# Exploring nanobody substitutions against a response regulator

The target is a response regulator from an Actinomycetes bacterium, possibly a single domain of it.

Target sequence: MLYNSDEQKIVALVRDLLDASQLQVVFPKIEIINNAPDSALADFVIVNLEEFSDLIGEVRRLVPHAFILGYGPHGETEEAKKAAQAGADRVLPRSRFFRDPLSALARTT

Starting nanobody, numbered sequentially along the chain: QVQLVESGGGLVQAGGSLRLSCAASGRTSDLAAVGWFRQAQGKEREFVATIRLSVGSTYYTNSVKGRFTISRDDATNTVYLQMNSLKPEDTAIYYCAARGIDGIGALTRPESYDYWGQGTQVTVSS

Modelled complex:
Amino acid sequence: MLYNSDEQKIVALVRDLLDASQLQVVFPKIEIINNAPDSALADFVIVNLEEFSDLIGEVRRLVPHAFILGYGPHGETEEAKKAAQAGADRVLPRSRFFRDPLSALARTT
Amino acid sequence: QVQLVESGGGLVQAGGSLRLSCAASGRTSDLAAVGWFRQAQGKEREFVATIRLSVGSTYYTNSVKGRFTISRDDATNTVYLQMNSLKPEDTAIYYCAARGIDGIGALTRPESYDYWGQGTQVTVSS
């Protein structure tokens, strides 16, 4: 498992209060932000695509090494394509991501 | 499987240059990134540089920025680390590592890489 709250920095571009609260329960040290992070602060960047998809390119430029996961409305394949083209490493439907956020950041074998 | 073989290490005087090579063989079409790590005696393995193979974007640890350059040759499946202005503190075993397209995690973390070379020694004398 790659995630370790003491070793890895997770930031989330999320404005929705329910989403932020769910993330904070799962990732107690998560930082909720509304601007693209600087490169010193993030190993993982979670992006609510409904709110911040337009920042993905800037996030990739500022944190070239980070893993960027976008989540968005179920069934919006064009939004997922745009996020990947802008630099996201993974895109999931919101319902799938919040079913198990820890597994969304876990390495598959 | 992917195999990685480093070469180009050696002994060099401070201020000198070396170029390390990382030749990849096997199922190389599934690789997303190649990175260089180093381990000085008695220390943990540390990140040096990485390149994302799809777009060619690069990232470096601060202590090597401006001195080291990572590059690739897709025709030969080889990634290079050009090391200029070498310092004694650059002395270490240098490891090449590769990450598959299904990999997760930041490219600065060793655990984000699936394949590792055997390492090549770089020794910088003062």
């Amino acid at each position: 498992m790659l995630y370790n709250s003491d070793e890895q920095k997770i930031v989330a571009l999320v404005r929705d209060l329910l989403d932020a609260s769910q993330l904070q329960v799962v990732f107690p040290k998560i930082e909720i932000i509304n601007n693209a992070p600087d490169s010193a602060l993030a190993d993982f960047v979670i992006v609510n695509l409904e709110e911040f998809s337009d920042l993905i390119g800037e996030v990739r430029r500022l944190v070239p090494h980070a893993f960027i996961l976008g989540y968005g409305p179920h069934g919006e394949t064009e939004e997922a394509k745009k996020a990947a083209q802008a630099g996201a490493d993974r895109v999931l439907p919101r319902s799938r991501f919040f079913r198990d956020p820890l597994s969304a950041l876990a390495r598959t074998t | 499987q992917v195999q990685l073989v480093e070469s180009g290490g050696g002994l060099v005087q401070a201020g000198g240059s070396l170029r390390l090579s990382c030749a990849a063989s096997g199922r190389t079409s599934d690789l997303a990134a190649v990175g260089w790590f180093r381990q000085a005696q008695g220390k943990e393995r540390e990140f040096v540089a990485t390149i994302r193979l799809s777009v060619g974007s690069t990232y470096y640890t601060n202590s090597v920025k401006g001195r080291f350059t990572i590059s690739r040759d897709d025709a030969t499946n080889t990634v290079y680390l050009q090391m200029n202005s070498l310092k004694p503190e650059d002395t270490a075993i240098y490891y090449c590592a590769a990450r598959g397209i299904d990999g997760i995690g930041a490219l600065t973390r060793p655990e984000s890489y699936d394949y590792w070379g055997q390492g090549t020694q770089v020794t910088v004398s003062s």

All structures and effects on binding here are a model's predictions, not measurements.

## A106S

The binder's Ala106, in CDR3, rests against the target's Asp43 and His65. Is binding predicted to be tighter or looser after A106S?

Looser. Serine keeps the Asp43 contact and trades packing against His65 for a hydrogen bond to its backbone, which may not repay the cost of burying a hydroxyl. The starting design remains the parent, meaning the best design so far.

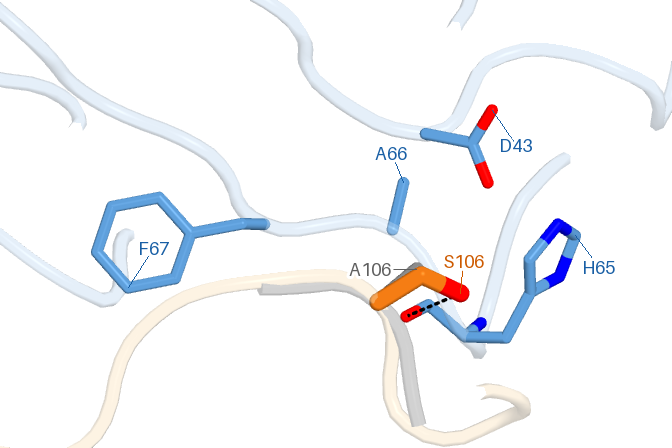
A106S near the target's Asp43 and His65, with the old side chain gray, the new one orange and target residues blue. Only one of the repeated predictions is pictured each time, with dashes for its possible hydrogen bonds; the text counts only contacts that most of the models share.

## A106S and S112N

This mutant pairs the same substitution with one at CDR3's Ser112, which grazes the target's Leu2. What is the expected effect of A106S and S112N together?

They are expected to enhance binding, and this mutant becomes the parent. Ser106 touches the target's Asp43, while Asn112 makes no lasting contact. The binder's Asp102 gains a salt bridge to the target's Arg107, its Glu111 loses a backbone hydrogen bond to that arginine, and its Ile104 leaves the target's Arg90.

Since A106S alone does worse, S112N makes the difference in this background, perhaps indirectly by shifting the loop.

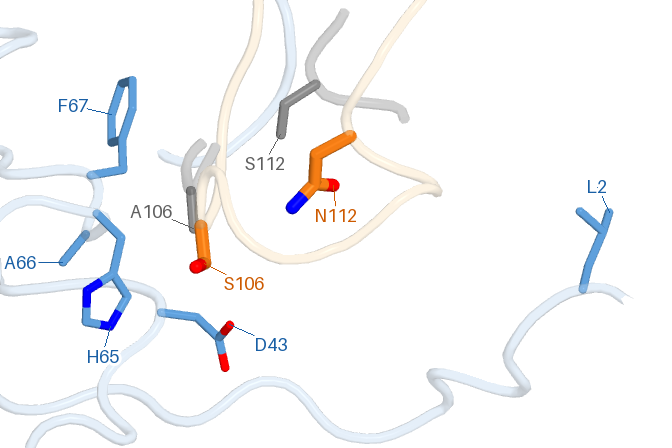
A106S and S112N with the target's Leu2, Asp43 and His65.

## D102W

The binder's Asp102, in CDR3, holds the target's Arg107 through a salt bridge and a backbone hydrogen bond. Is the D102W mutant predicted to bind less or more avidly than the parent?

Much less avidly, and the model cannot place it reliably. Tryptophan removes the charge that pairs with arginine and adds a large ring that may not fit.

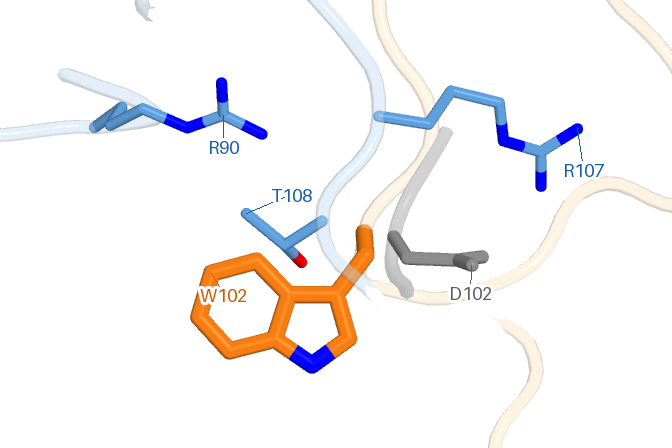
D102W laid onto the parent's pose, near the target's Arg90, Arg107 and Thr108.

## R99H and T108G

In CDR3, Arg99 brushes the target's Phe67, and Thr108 lies against its His65. Are R99H and T108G a predicted help, a hindrance or neither?

A major hindrance, leaving no dependable binding mode. Glycine gives up the side chain that meets His65 and may loosen the loop, while histidine is shorter than arginine and usually uncharged. Either could be responsible.

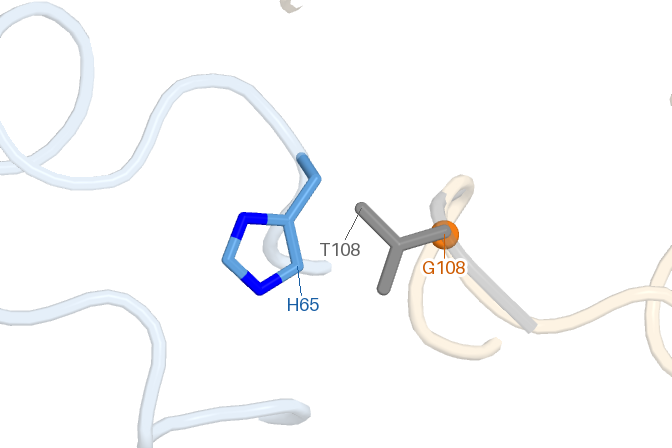
T108G beside the target's His65.

## D114Q

The binder's Asp114, also in CDR3, forms a second salt bridge to the target's Arg107. How does D114Q rate for predicted binding?

Very harmful, most likely, and the mutant's position on the target becomes uncertain. Glutamine can form hydrogen bonds but is longer and neutral, which suggests that the charge pairing matters.

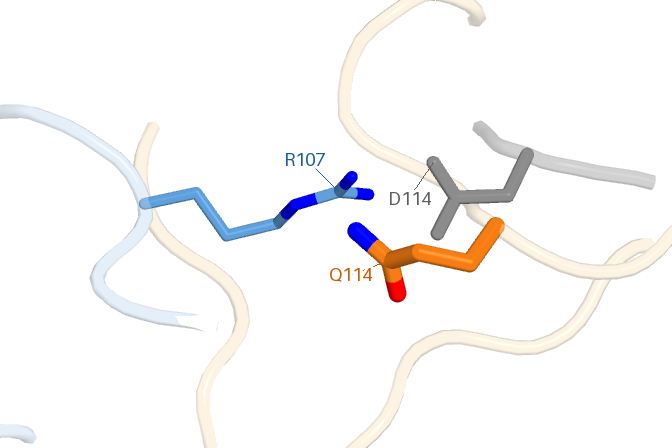
D114Q beside the target's Arg107.

## G105L and T108P

CDR3's Gly105 sits lightly against the target's Asp43, Phe44, His65 and Phe67, and the binder's Thr108 leans on His65. Should we expect tighter or looser binding after G105L and T108P?

Far looser, with no convincing complex. Leucine may crowd a spot that glycine fits, and proline restricts the backbone and removes its amide hydrogen. This mutant cannot separate the two effects.

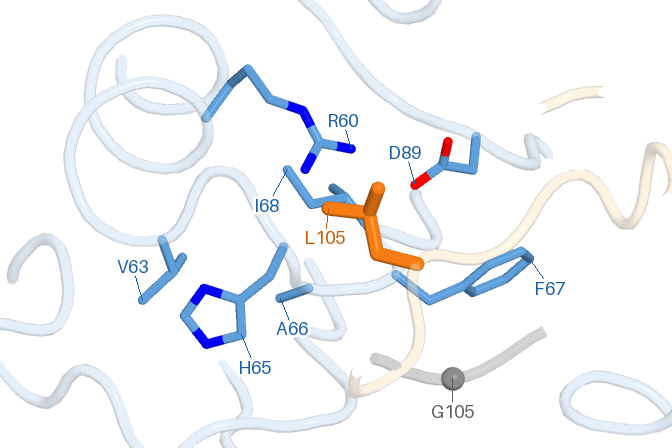
G105L laid onto the parent's pose, among the target's His65, Ala66, Phe67 and Ile68.

## R52S

The binder's Arg52, in CDR2, forms a salt bridge with the target's Asp89 and hydrogen bonds to the backbone of its Pro64 and Ala66. It also lies near the target's similarly charged Arg60. What effect is R52S expected to have?

It is expected to diminish binding sharply, and no clear docking emerges. Serine is uncharged and probably too short to reach those partners, a loss that seems to outweigh any relief from repulsion by Arg60.

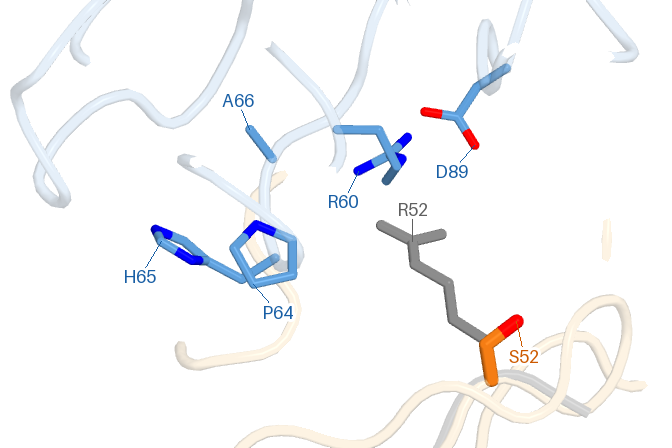
R52S laid onto the parent's pose, near the target's Arg60, Pro64, Ala66 and Asp89.

## S106I and L107D

In CDR3, Ser106 contacts the target's Asp43. The binder's Leu107 nestles against the target's His65, and their backbones share a hydrogen bond. With S106I and L107D, is the mutant predicted to bind less or more avidly?

Far less avidly, without a trustworthy placement. Isoleucine brings greasy bulk beside Asp43, while aspartate replaces a hydrophobic contact with a charge that Asp43 could repel. The damage may come from either or both.

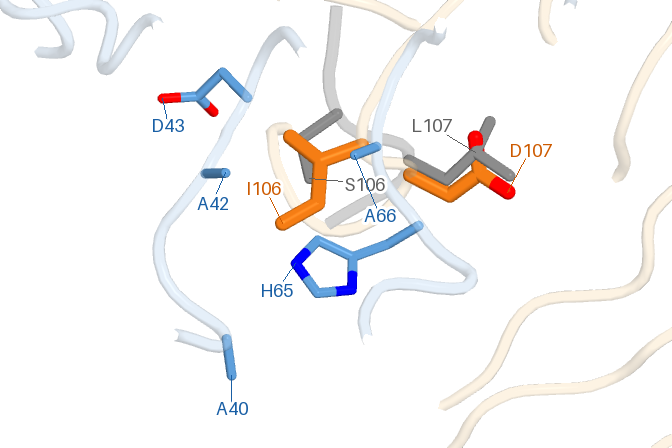
S106I and L107D laid onto the parent's pose, near the target's Ala42, Asp43 and His65.

## D102N and G105I

The binder's Asp102 pairs with the target's Arg107, and its Gly105 skims the target's Asp43, Phe44, His65 and Phe67. What is the model's verdict on D102N and G105I: help, hindrance or neither?

A severe hindrance, and the complex is left unresolved. Asparagine keeps aspartate's shape but loses its charge, and isoleucine fills space that glycine leaves open. Both explanations fit the earlier mutants at these positions, but neither is isolated here.

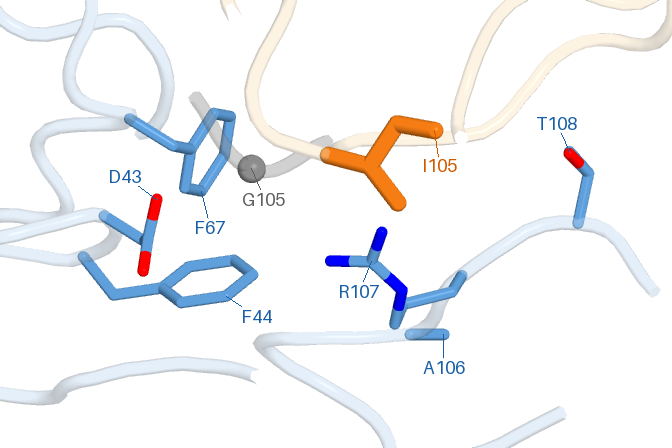
G105I among the target's Asp43, Phe44, Phe67 and Arg107.

## R109H

CDR3's Arg109 lies against the target's Asp43, forms a salt bridge with it, and hydrogen bonds to the backbone of the target's Glu7. How should R109H be rated?

Most likely very harmful to predicted binding, with no well-defined fit. Histidine probably lacks both the reach and the steady positive charge to serve this acidic patch.

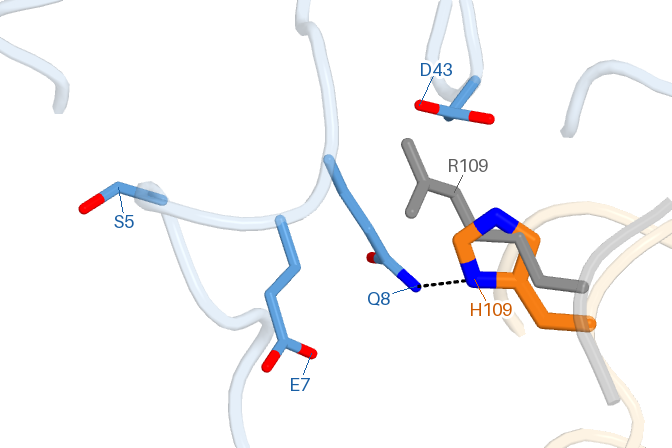
R109H near the target's Glu7, Gln8 and Asp43.

## I104G

The binder's Ile104, in CDR3, presses against the target's Phe44, Phe67, Ala106 and Arg107. Does the model predict tighter or looser binding after I104G?

Much looser, and it settles on no reliable arrangement. Removing the side chain probably leaves this largely hydrophobic patch uncovered and makes the loop floppier, since three glycines now run in a row.

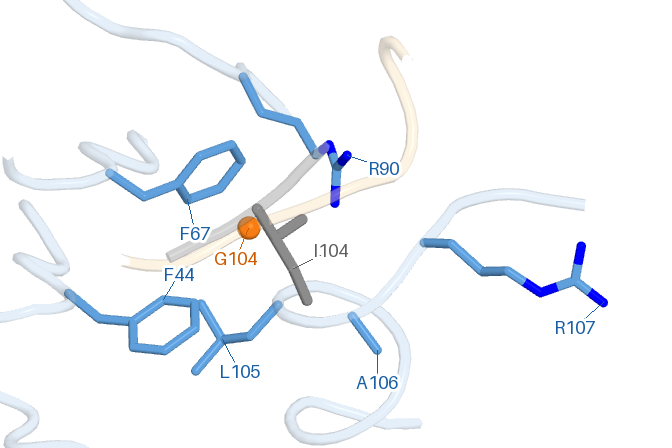
I104G with the target's Phe44, Phe67, Leu105, Ala106 and Arg107.

## G103H

CDR3's Gly103 has only glancing contact with the target's Phe67 and Arg107. What is G103H expected to do to binding?

It is expected to weaken it greatly, leaving the docking in doubt. Such faint contacts do not explain the loss. The loop may need a backbone shape that glycine allows, or there may be no room for a ring.

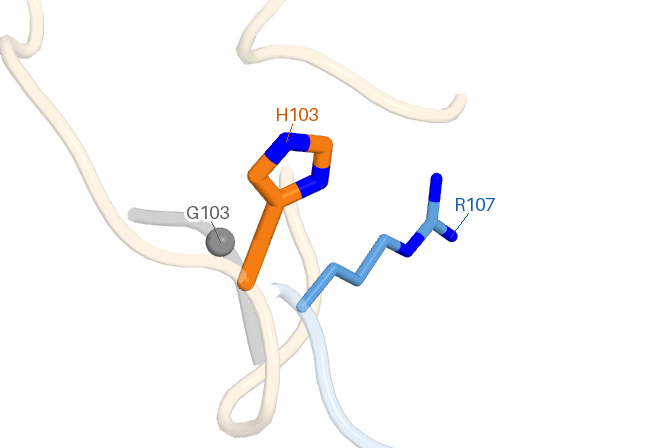
G103H beside the target's Arg107.

## R52K and L107G

The binder's Arg52 engages the target's Asp89 and the backbone of Pro64 and Ala66, while its Leu107 meets the target's His65. Is a mutant with R52K and L107G predicted to bind less or more avidly than the parent?

Much less avidly, with no credible complex. Lysine keeps the charge but lacks arginine's broad array of hydrogen bond donors, and glycine removes leucine's packing surface. Because they change together, this does not show whether lysine alone would serve.

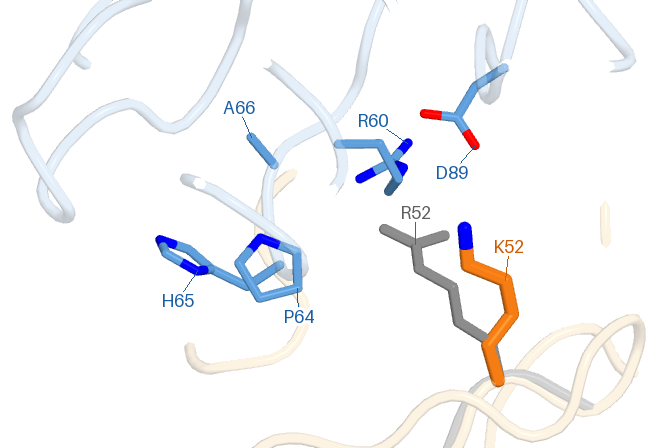
R52K laid onto the parent's pose, near the target's Pro64, Ala66 and Asp89.

## I104T

In the parent, Ile104 still covers the target's Phe44, Phe67, Ala106 and Arg107. Is I104T a predicted help, a hindrance or neither?

A help, and this mutant becomes the parent. Thr104 touches the target's Phe67, Leu105 and Ala106 and hydrogen bonds to the backbone of Leu105, giving up Phe44 and Arg107. The binder's Asp102 also gains a hydrogen bond between its backbone and that of the target's Thr108.

Threonine is branched like isoleucine, so it plausibly preserves some of the packing that glycine cannot, while its hydroxyl adds a polar anchor.

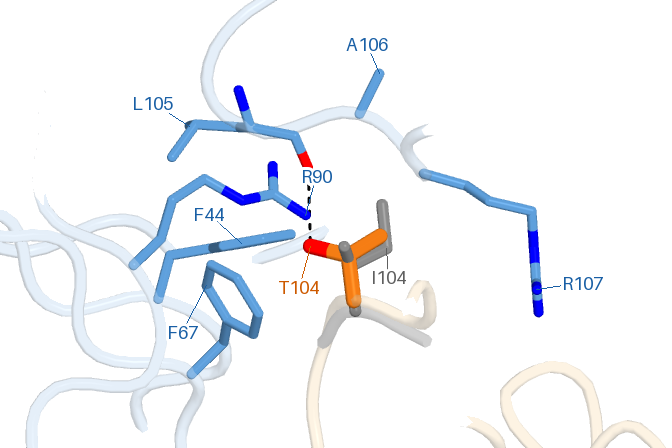
I104T with the target's Phe44, Phe67, Leu105, Ala106 and Arg107.

## R52L

In the new parent, Arg52 keeps its bonds to the target's Asp89, Pro64 and Ala66 and also rests against Arg60. How does the model rate R52L?

Very harmful to binding, most likely, and it cannot dock the mutant with assurance. Leucine offers bulk but no charge or side-chain hydrogen bonds. Together with R52S, this suggests that the site depends on arginine's long polar reach.

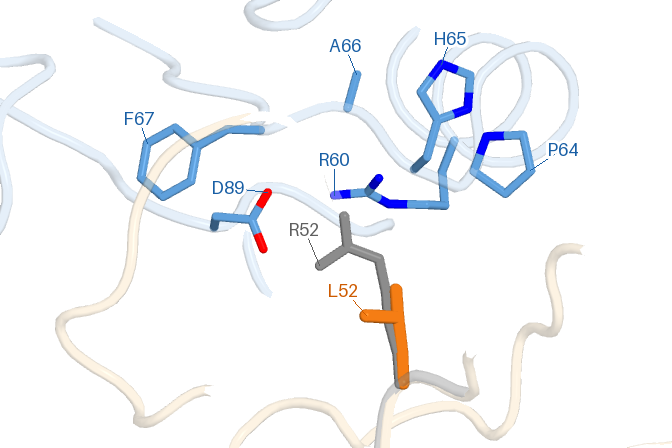
R52L laid onto the parent's pose, near the target's Arg60, Pro64, Ala66 and Asp89.

## Y59R

CDR2's Tyr59 lies against the target's Pro64 and His65. Is tighter or looser binding expected after Y59R?

Far looser, with no dependable placement. Aromatic rings pack well against proline and histidine, and a flexible, charged arginine is probably a poor replacement for that flat surface.

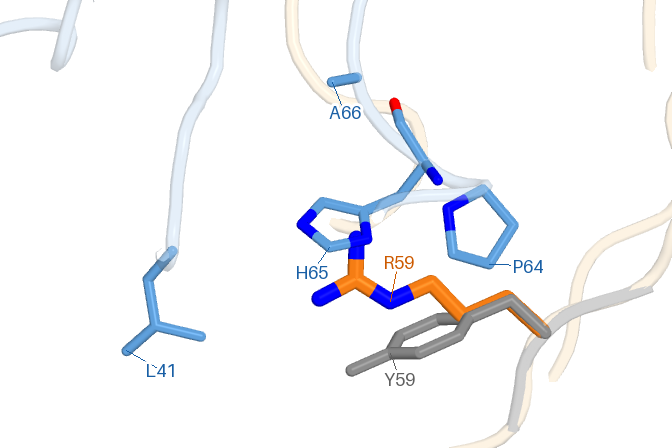
Y59R laid onto the parent's pose, near the target's Pro64 and His65.

## D114G

The binder's Asp114 still forms its salt bridge with the target's Arg107. What is the expected effect of D114G?

It is expected to diminish binding. Gly114 makes no lasting target contact, although the binder's Arg109 gains packing against the target's Asp43. Glycine and glutamine both remove the charge and both do worse, which points to the salt bridge. The contacts do not explain why the drop is milder here, and the two mutants have different parents.

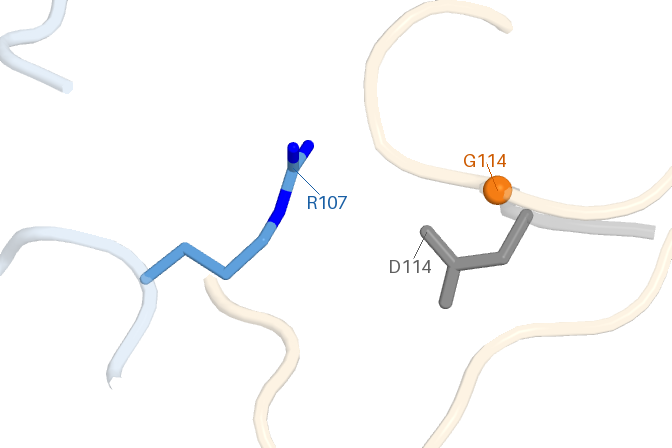
D114G beside the target's Arg107.

## R52V and T58Y

In CDR2, Arg52 bonds to the target's Asp89 and the backbone of Pro64 and Ala66, while Thr58 just brushes Pro64. Is the mutant with R52V and T58Y predicted to bind less or more avidly?

Far less avidly, and its binding mode is unclear. Valine cannot make arginine's polar bonds, which could be explanation enough given R52S and R52L. The effect of T58Y alone remains unknown.

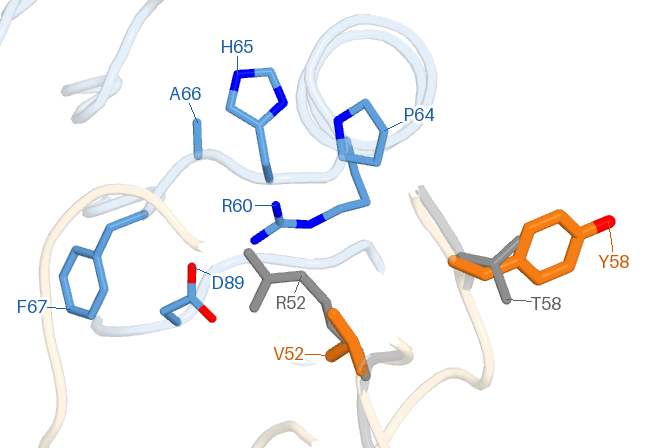
R52V and T58Y laid onto the parent's pose, near the target's Arg60, Pro64, His65 and Asp89.

## What this target wants from a binder

The best design carries I104T, A106S and S112N. It is predicted to bind far better than the starting nanobody, with moderate confidence in the modelled interface.

Its sequence is: QVQLVESGGGLVQAGGSLRLSCAASGRTSDLAAVGWFRQAQGKEREFVATIRLSVGSTYYTNSVKGRFTISRDDATNTVYLQMNSLKPEDTAIYYCAARGIDGTGSLTRPENYDYWGQGTQVTVSS

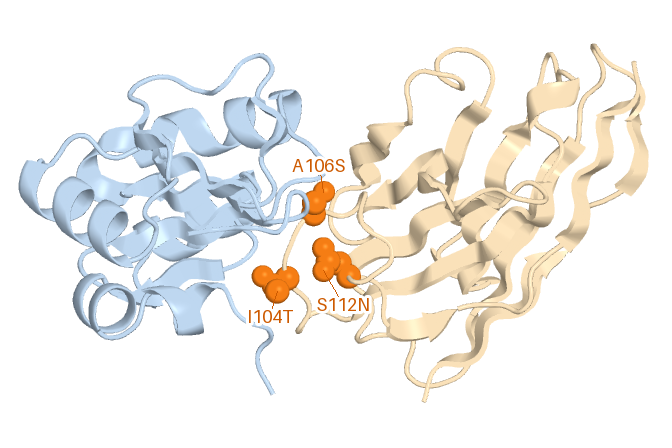
The whole final complex, with the target pale blue, the binder pale orange and the side chains that differ from the start as orange spheres.

In CDR2, the predictions favor arginine at 52, reaching the target's Asp89 and the backbone of Pro64 and Ala66, and aromatic tyrosine at 59 against the target's Pro64 and His65. In CDR3, they favor aspartates at 102 and 114 to pair with the target's Arg107, and arginine at 109 to pair with its Asp43. At binder position 104 they prefer threonine, which both packs against the target's Phe67 and hydrogen bonds to its Leu105 backbone.

The binder's Leu107 and Thr108 cover the target's His65 and seem worth keeping, though they are only ever changed alongside other residues. Its Ser106, against the target's Asp43, is favored only in company with Asn112.

The predictions argue against removing the binder's paired charges, replacing its Tyr59 with arginine, stripping the side chain from 104, or adding bulk at Gly103 and, less certainly, Gly105.